Changes to a minibinder against a putative pre-16S rRNA nuclease

The target was a bacterial putative pre-16S rRNA nuclease: MKIMAVDFGEARTGLAVCDRTEFLASPVGVIQERDFETCVKKVAYAAVKELDVGMVVVGLPKNMDGSLGPRAELCDKFARALRALIPLPVETWDERQTTMQAATYLNEMNVRGAKRKEVIDEVAATIILESYLQYRRNQRSKEKE

The starting binder was: HLTPRQLFNTIKALGIYIKILARRGEMREARRRFRELKRLARRYGGDDAERIVRSVEIYLAMQ

Predicted complex (target, then binder):
Amino acid sequence: MKIMAVDFGEARTGLAVCDRTEFLASPVGVIQERDFETCVKKVAYAAVKELDVGMVVVGLPKNMDGSLGPRAELCDKFARALRALIPLPVETWDERQTTMQAATYLNEMNVRGAKRKEVIDEVAATIILESYLQYRRNQRSKEKE
Amino acid sequence: HLTPRQLFNTIKALGIYIKILARRGEMREARRRFRELKRLARRYGGDDAERIVRSVEIYLAMQ
């Protein structure tokens, strides 16, 4: 199934996609949009018209104790608004460590300063999708065992 | 120096970064980083790393 992942942010929203094989996630781009409703519409257009995906997954940056902080609440609101607008499944995905993983990756690549800020949202979105794809692979393995 | 786990994480991260570079038109740096990816994947020696290299190679060819 072709799946799009969303790392929603109030100013910049990162997107990633996989193909029907679900083998690897690839970065798609960043939507620069501060208006919440306009951002929902732009993401909906990307999912349905540009990429023609089968579902969308929205990251939830939960607190480490599993509770929803303000950022995770906003991402959950985004997912609900998107779900109401498109005919596709929209799921949320726990990504408590995704920002830290993105920062670690960029440090290992010696990516710093302004360049880091330019790419971190796409890296985060791609990590969200990779984590979700690994979950789907594990579920398929359990069904065959 | 790097553990097998750290090396594989670096390979994944580098694969993502190369794709971002290529999409943004930074092809010279993307190709430079792809050579580094191939060296790291060879050192790691696993099928998962080879699949990442193949995915990145296809992605670069489509740009």

All structures and effects on binding described here came from computational prediction, and none was measured in a laboratory.

Trial 1 made p.Arg24Trp in the binder's first helix, where the arginine formed salt bridges with target Glu118 and Glu122. Predicted engagement of the target persisted essentially unchanged, and the change was not kept. The tryptophan lay against target Lys115 and Val119, so new packing may have offset the lost charge pairs.

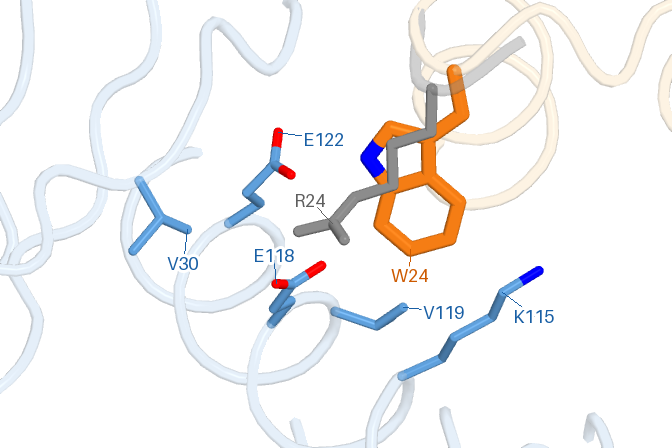
The change p.Arg24Trp is shown with the old side chain gray, the new one orange, and target residues including Lys115, Glu118, Val119 and Glu122 blue. In every panel, a dashed line is a polar contact in that particular model; the text counts only contacts that most of the models share.

Trial 2 combined p.Tyr17Phe, p.Ile20Glu and p.Arg24Glu in the first helix. Tyr17 had touched target Val111, Ile20 had met target Pro27, Val119 and Glu122, and Arg24 had held its salt bridges. The model suggested far lower affinity, and the set was dropped. The binder could not be placed reliably. Repulsion between the new glutamates and target Glu118 and Glu122 was plausible, but no single change could be blamed.

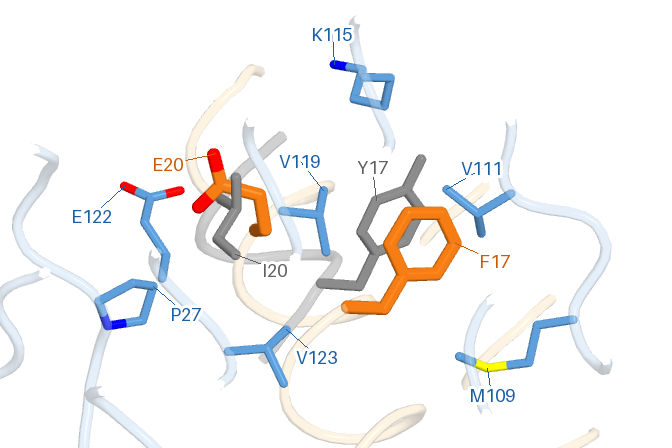
The changes p.Tyr17Phe and p.Ile20Glu are shown with target Pro27, Val111, Val119 and Glu122.

Trial 3 joined p.Ile20Glu with p.Thr10Ser in the first helix and p.Ser55His in the third. Thr10 had hydrogen-bonded to target Glu108, and Ser55 had touched target Leu24. When modeled, the complex was about as stable as before, so the starting design stayed. Binder Ser10 made only glancing contact, while Glu20 met target Val123 and the like-charged Glu122. Binder His55 touched target Phe23 and Leu24 and hydrogen-bonded to Ser26, perhaps compensating for that repulsion.

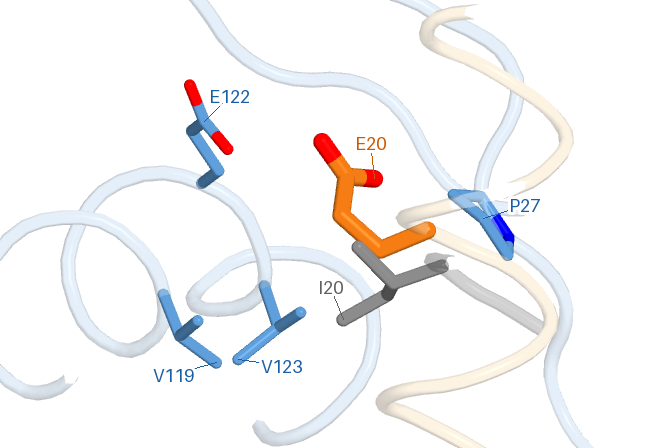
The change p.Ile20Glu is shown with target Pro27, Val119, Glu122 and Val123.

Trial 4 made p.Lys19Asn and p.Ile20Asn in the first helix and p.Glu26Trp in the following loop. Beside Ile20, binder Lys19 had contacted target Ser26 and Pro27, while binder Glu26 had paired with target Lys115. Predicted engagement waned sharply, and the changes were discarded. No dependable binding arrangement emerged, possibly because nonpolar packing and a salt bridge were given up together.

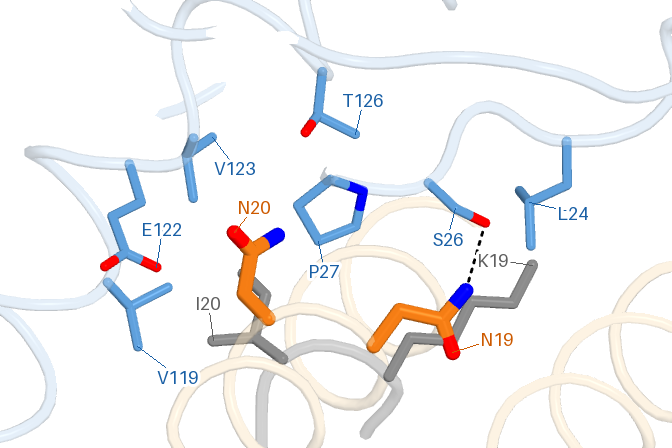
The changes p.Ile20Asn and p.Lys19Asn are shown with target Ser26, Pro27, Val119 and Glu122.

Trial 5 made p.Lys12Gln in the first helix, where the lysine only grazed target Tyr105. The model suggested far higher affinity, and this became the best design so far. The glutamine settled against target Ile127. Binder Thr10 and Tyr17 gained contact with target Met109 and Leu106, respectively, although hydrogen bonds to target Glu108 and Ser26 disappeared. A shorter, uncharged side chain may have let the helix sit better on this nonpolar surface.

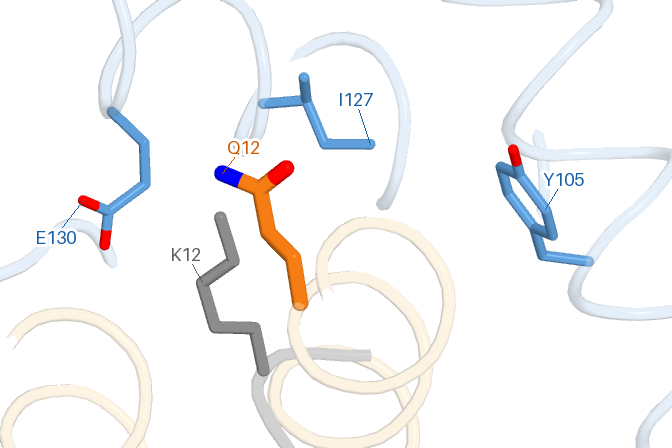
The change p.Lys12Gln is shown with target Tyr105, Ile127 and Glu130.

Trial 6 made p.Ala13Leu at the next position, where the alanine lightly touched target Tyr105, Leu106, Met109 and Val123. The modeled complex was greatly destabilized, and alanine stayed. The binder no longer had a well-defined placement, suggesting that leucine was too large for the space among those residues.

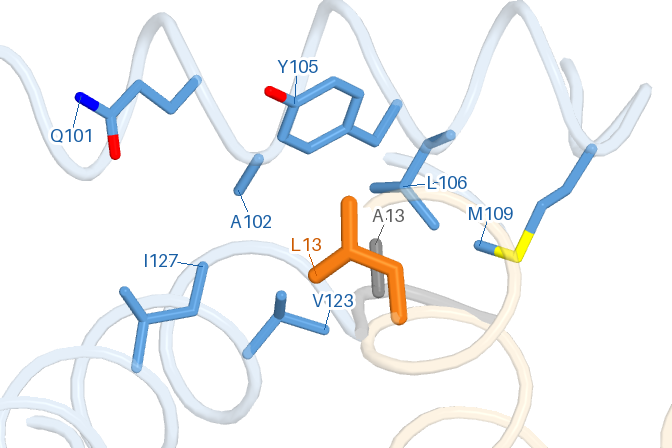
The change p.Ala13Leu is shown with target Tyr105, Leu106, Met109 and Val123.

Trial 7 combined p.Tyr17Phe with p.Arg51Ala and p.Tyr59Phe, the latter two in the third helix. Tyr17 had contacted target Leu106, Val111 and Val119, Arg51 had rested on target Phe23 near Arg137, and Tyr59 had brushed target Ser26. Computed engagement waned greatly, and the set was rejected. Binder Phe17 kept the valines but lost Leu106, Ala51 scarcely reached Phe23, and Phe59 had no lasting contact. Thinner packing on both helices may have added up.

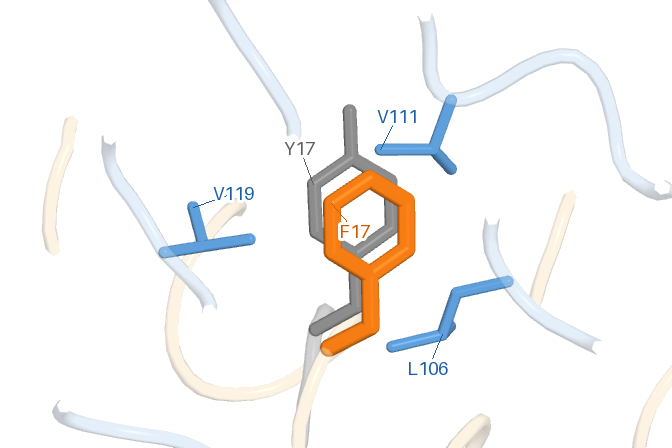
The change p.Tyr17Phe is shown with target Leu106, Val111 and Val119.

Trial 8 made p.Asn9Asp in the first helix, where the asparagine lay against target Tyr105 and hydrogen-bonded to it. The model suggested higher affinity, and the change was carried forward with p.Lys12Gln. The aspartate only skimmed target Gln101. Binder Arg51 gained contact with target Arg137, while the packing that binder Thr10 and Tyr17 had gained in trial 5 was lost. These contacts did not explain the improvement.

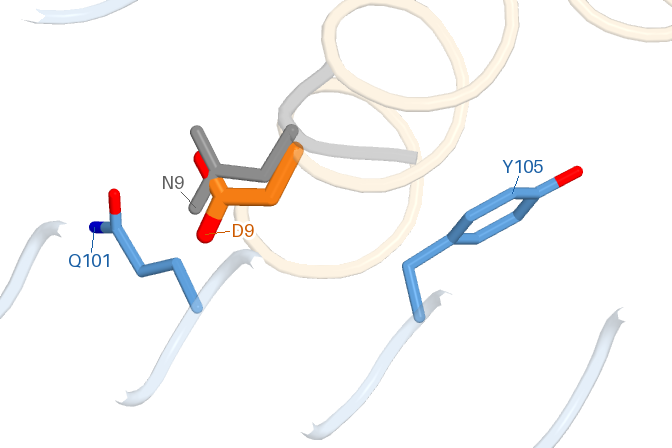
The change p.Asn9Asp is shown with target Gln101 and Tyr105.

Trial 9 made p.Ser55Gln in the third helix, where the serine now touched Phe23 in a target loop. When modeled, the complex was essentially unaffected, and the change was set aside. The glutamine kept that contact and added a hydrogen bond to the Phe23 backbone. Such a bond may gain little when it replaces bonds to water.

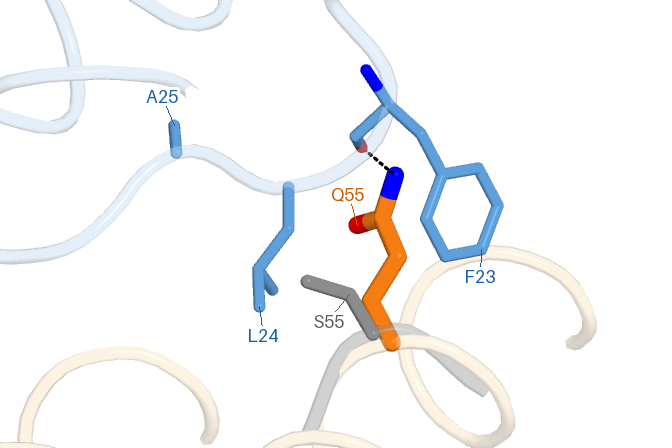
The change p.Ser55Gln is shown with target Phe23, Leu24 and Ala25.

Trial 10 made p.Arg23Gly near the end of the first helix. The arginine had hydrogen-bonded to the backbone of target Pro27 and Val28 and formed a salt bridge with Glu122. Predicted engagement waned, so arginine stayed. Glycine made no persistent contact, although binder Arg24 picked up a salt bridge to target Glu122. The lost backbone bonds probably mattered, and glycine also tends to loosen helices.

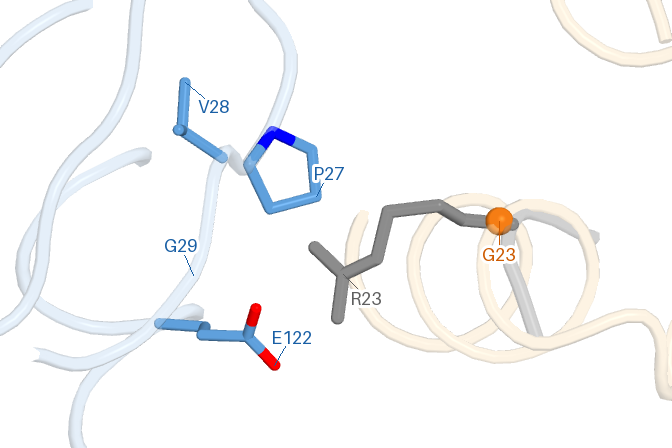
The change p.Arg23Gly is shown with target Pro27, Val28, Gly29 and Glu122.

Trial 11 made p.Arg51Phe in the third helix, where the arginine touched target Phe23 and the similarly charged Arg137. The model left affinity about where it was, and the change was not adopted. The phenylalanine contacted only target Phe23, so relief from repulsion may have balanced the lost packing against Arg137.

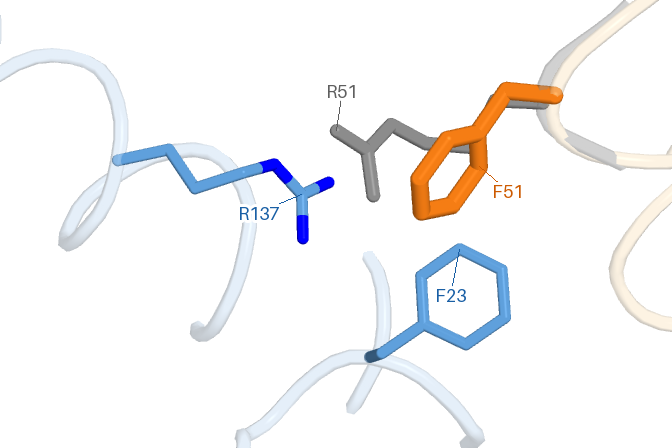
The change p.Arg51Phe is shown with target Phe23 and Arg137.

Trial 12 combined p.Leu14Ala and p.Lys19Leu in the first helix with p.Ile58Tyr in the third. Leu14 had touched target Met109, Lys19 had met target Pro27 and hydrogen-bonded to the Ala25 backbone, and Ile58 had rested on target Phe23. The modeled complex was destabilized, and the set was dropped. Binder Ala14 met target Tyr105, and Leu19 lay against target Ser26 and Pro27 without the backbone bond. Binder Tyr58 found no regular partner, and binder Gln12 lost a hydrogen bond to target Glu130. Any of these losses could have contributed.

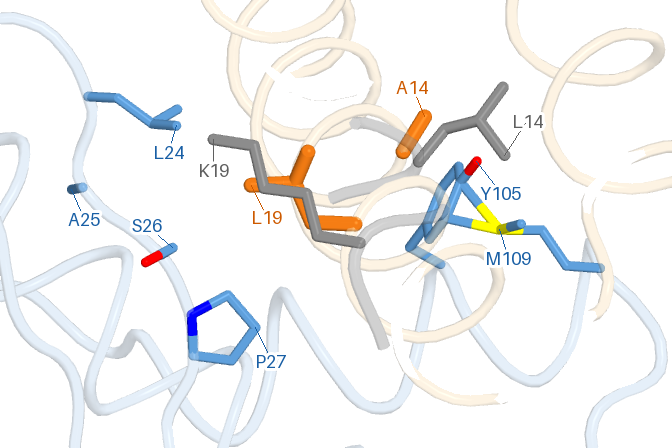
The changes p.Lys19Leu and p.Leu14Ala are shown with target Ala25, Ser26, Pro27, Tyr105 and Met109.

Trial 13 made p.Tyr17Asp, p.Arg23Asn and p.Arg54Lys. Tyr17 had contacted target Met109, Val111 and Val119, Arg23 had held target Pro27, Val28 and Glu122, and Arg54, in the third helix, had grazed target Phe23. The model suggested far lower affinity, and none was kept. Binder Asp17 hydrogen-bonded to target Tyr105, Asn23 retained only the bond to target Pro27, and Lys54 leaned on target Phe23. Binder Arg33 also lost its bond to the target Met109 backbone. Uncovering a nonpolar patch while removing polar links was a likely cause.

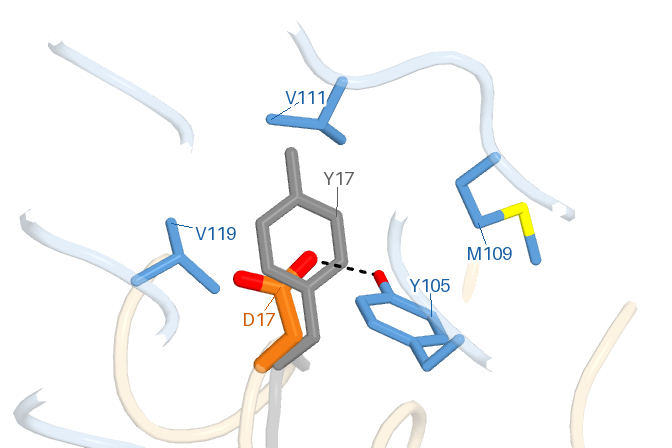
The change p.Tyr17Asp is shown with target Tyr105, Met109, Val111 and Val119.

Trial 14 made p.Ala13Val in the first helix, where the alanine now rested on target Tyr105. Predicted engagement persisted at about the same level, and the best design so far stood. Valine reached target Tyr105, Leu106, Met109 and Val123. The space apparently accommodated valine though not the longer leucine, but filling it brought no clear gain.

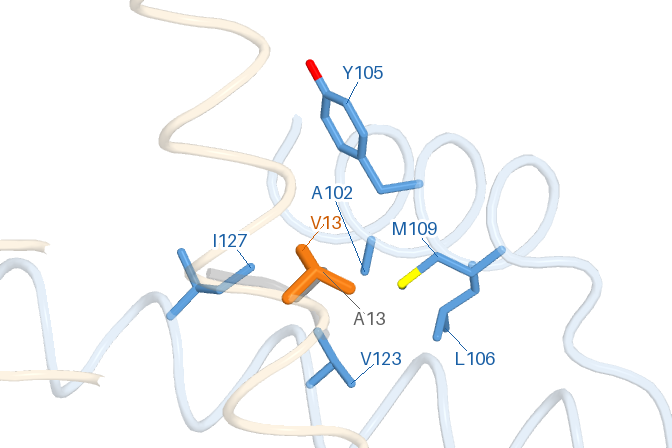
The change p.Ala13Val is shown with target Tyr105, Leu106, Met109 and Val123.

Trial 15 combined p.Thr10Arg, p.Ala13Val and p.Ser55Gln. Thr10 had only brushed target Tyr105 and Glu108, while Ala13 and Ser55 had touched target Tyr105 and Phe23, respectively. When modeled, the complex was stabilized, and all three entered the best design so far. Binder Arg10 lay along target Tyr105 and formed a salt bridge with Glu108, while binder Val13 and Gln55 repeated their earlier contacts. Since those two changes had been neutral separately, the arginine may have made the difference, but it was never tried alone and the three may have cooperated.

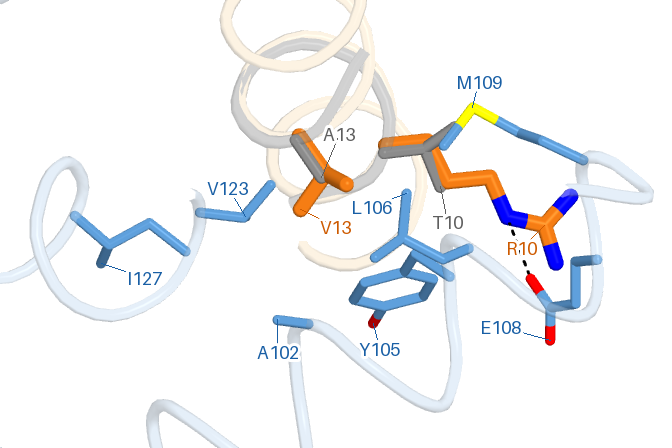
The changes p.Ala13Val and p.Thr10Arg are shown with target Tyr105, Leu106, Glu108, Met109 and Val123.

Trial 16 made p.Gln12Ile in the first helix, where the glutamine hydrogen-bonded to target Glu130. Predicted engagement waned, and glutamine stayed. Isoleucine hardly reached target Ile127, and binder Ile16 lost contact with target Glu130. Taken with the earlier lysine, this suggested that the position suited an uncharged side chain able to form hydrogen bonds.

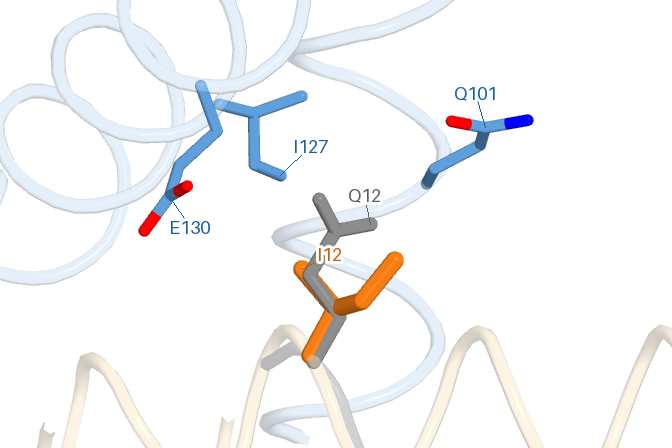
The change p.Gln12Ile is shown with target Gln101, Ile127 and Glu130.

Trial 17 made p.Leu14Ser in the first helix, where the leucine touched target Met109. The model left affinity about where it was, and the change was not kept. Serine still reached target Met109, although binder Val13 no longer did, so a large nonpolar side chain seemed unnecessary here.

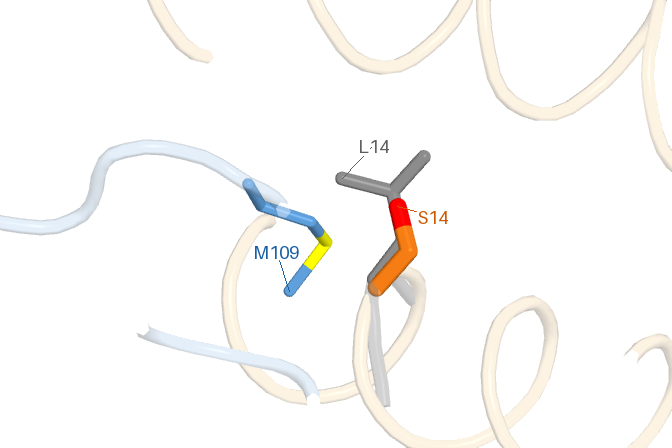
The change p.Leu14Ser is shown with target Met109.

The best design overall came from trial 15 and was predicted to bind far better than the start. It carried p.Asn9Asp, p.Thr10Arg, p.Lys12Gln, p.Ala13Val and p.Ser55Gln: HLTPRQLFDRIQVLGIYIKILARRGEMREARRRFRELKRLARRYGGDDAERIVRQVEIYLAMQ

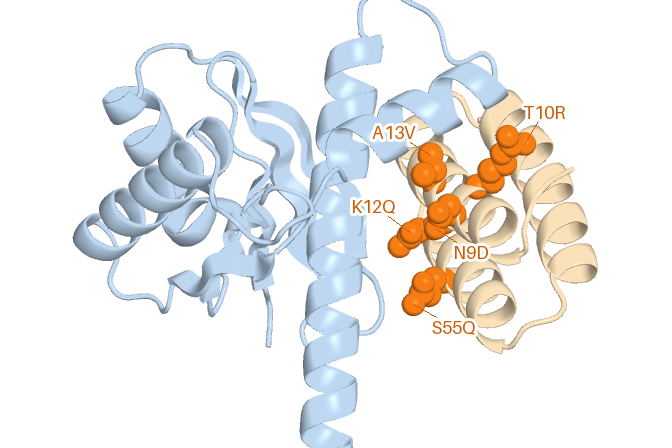
The final complex is shown with the target pale blue, the binder pale orange, and side chains that differ from the start as orange spheres.

The predictions favored a binder whose first helix carried most of the interface, with Val13, Ile16, Tyr17 and Ile20 covering the target's nonpolar surface around Pro27, Tyr105, Leu106, Val119 and Val123. Position 13 suited alanine or valine, and every variant lacking Tyr17 fared far worse, though each had other changes too. Around this core, the predictions favored binder Gln12 toward target Glu130, binder Arg23 toward target Glu122 and the backbone of Pro27 and Val28, and probably binder Arg10 toward target Glu108. Binder Asp9 helped for unclear reasons. Binder Lys19 and the second helix's Arg33 added hydrogen bonds to the target backbone, while Gln55, Ile58 and Tyr59 in the third helix covered target Phe23 and Leu24.

Binder positions 14, 24, 51 and 55 each tolerated a single change. The predictions disfavored leucine at 13, lysine or isoleucine at 12, glycine at 23, and combinations that stripped away several contacts or placed glutamates at both 20 and 24, facing the target's Glu118 and Glu122.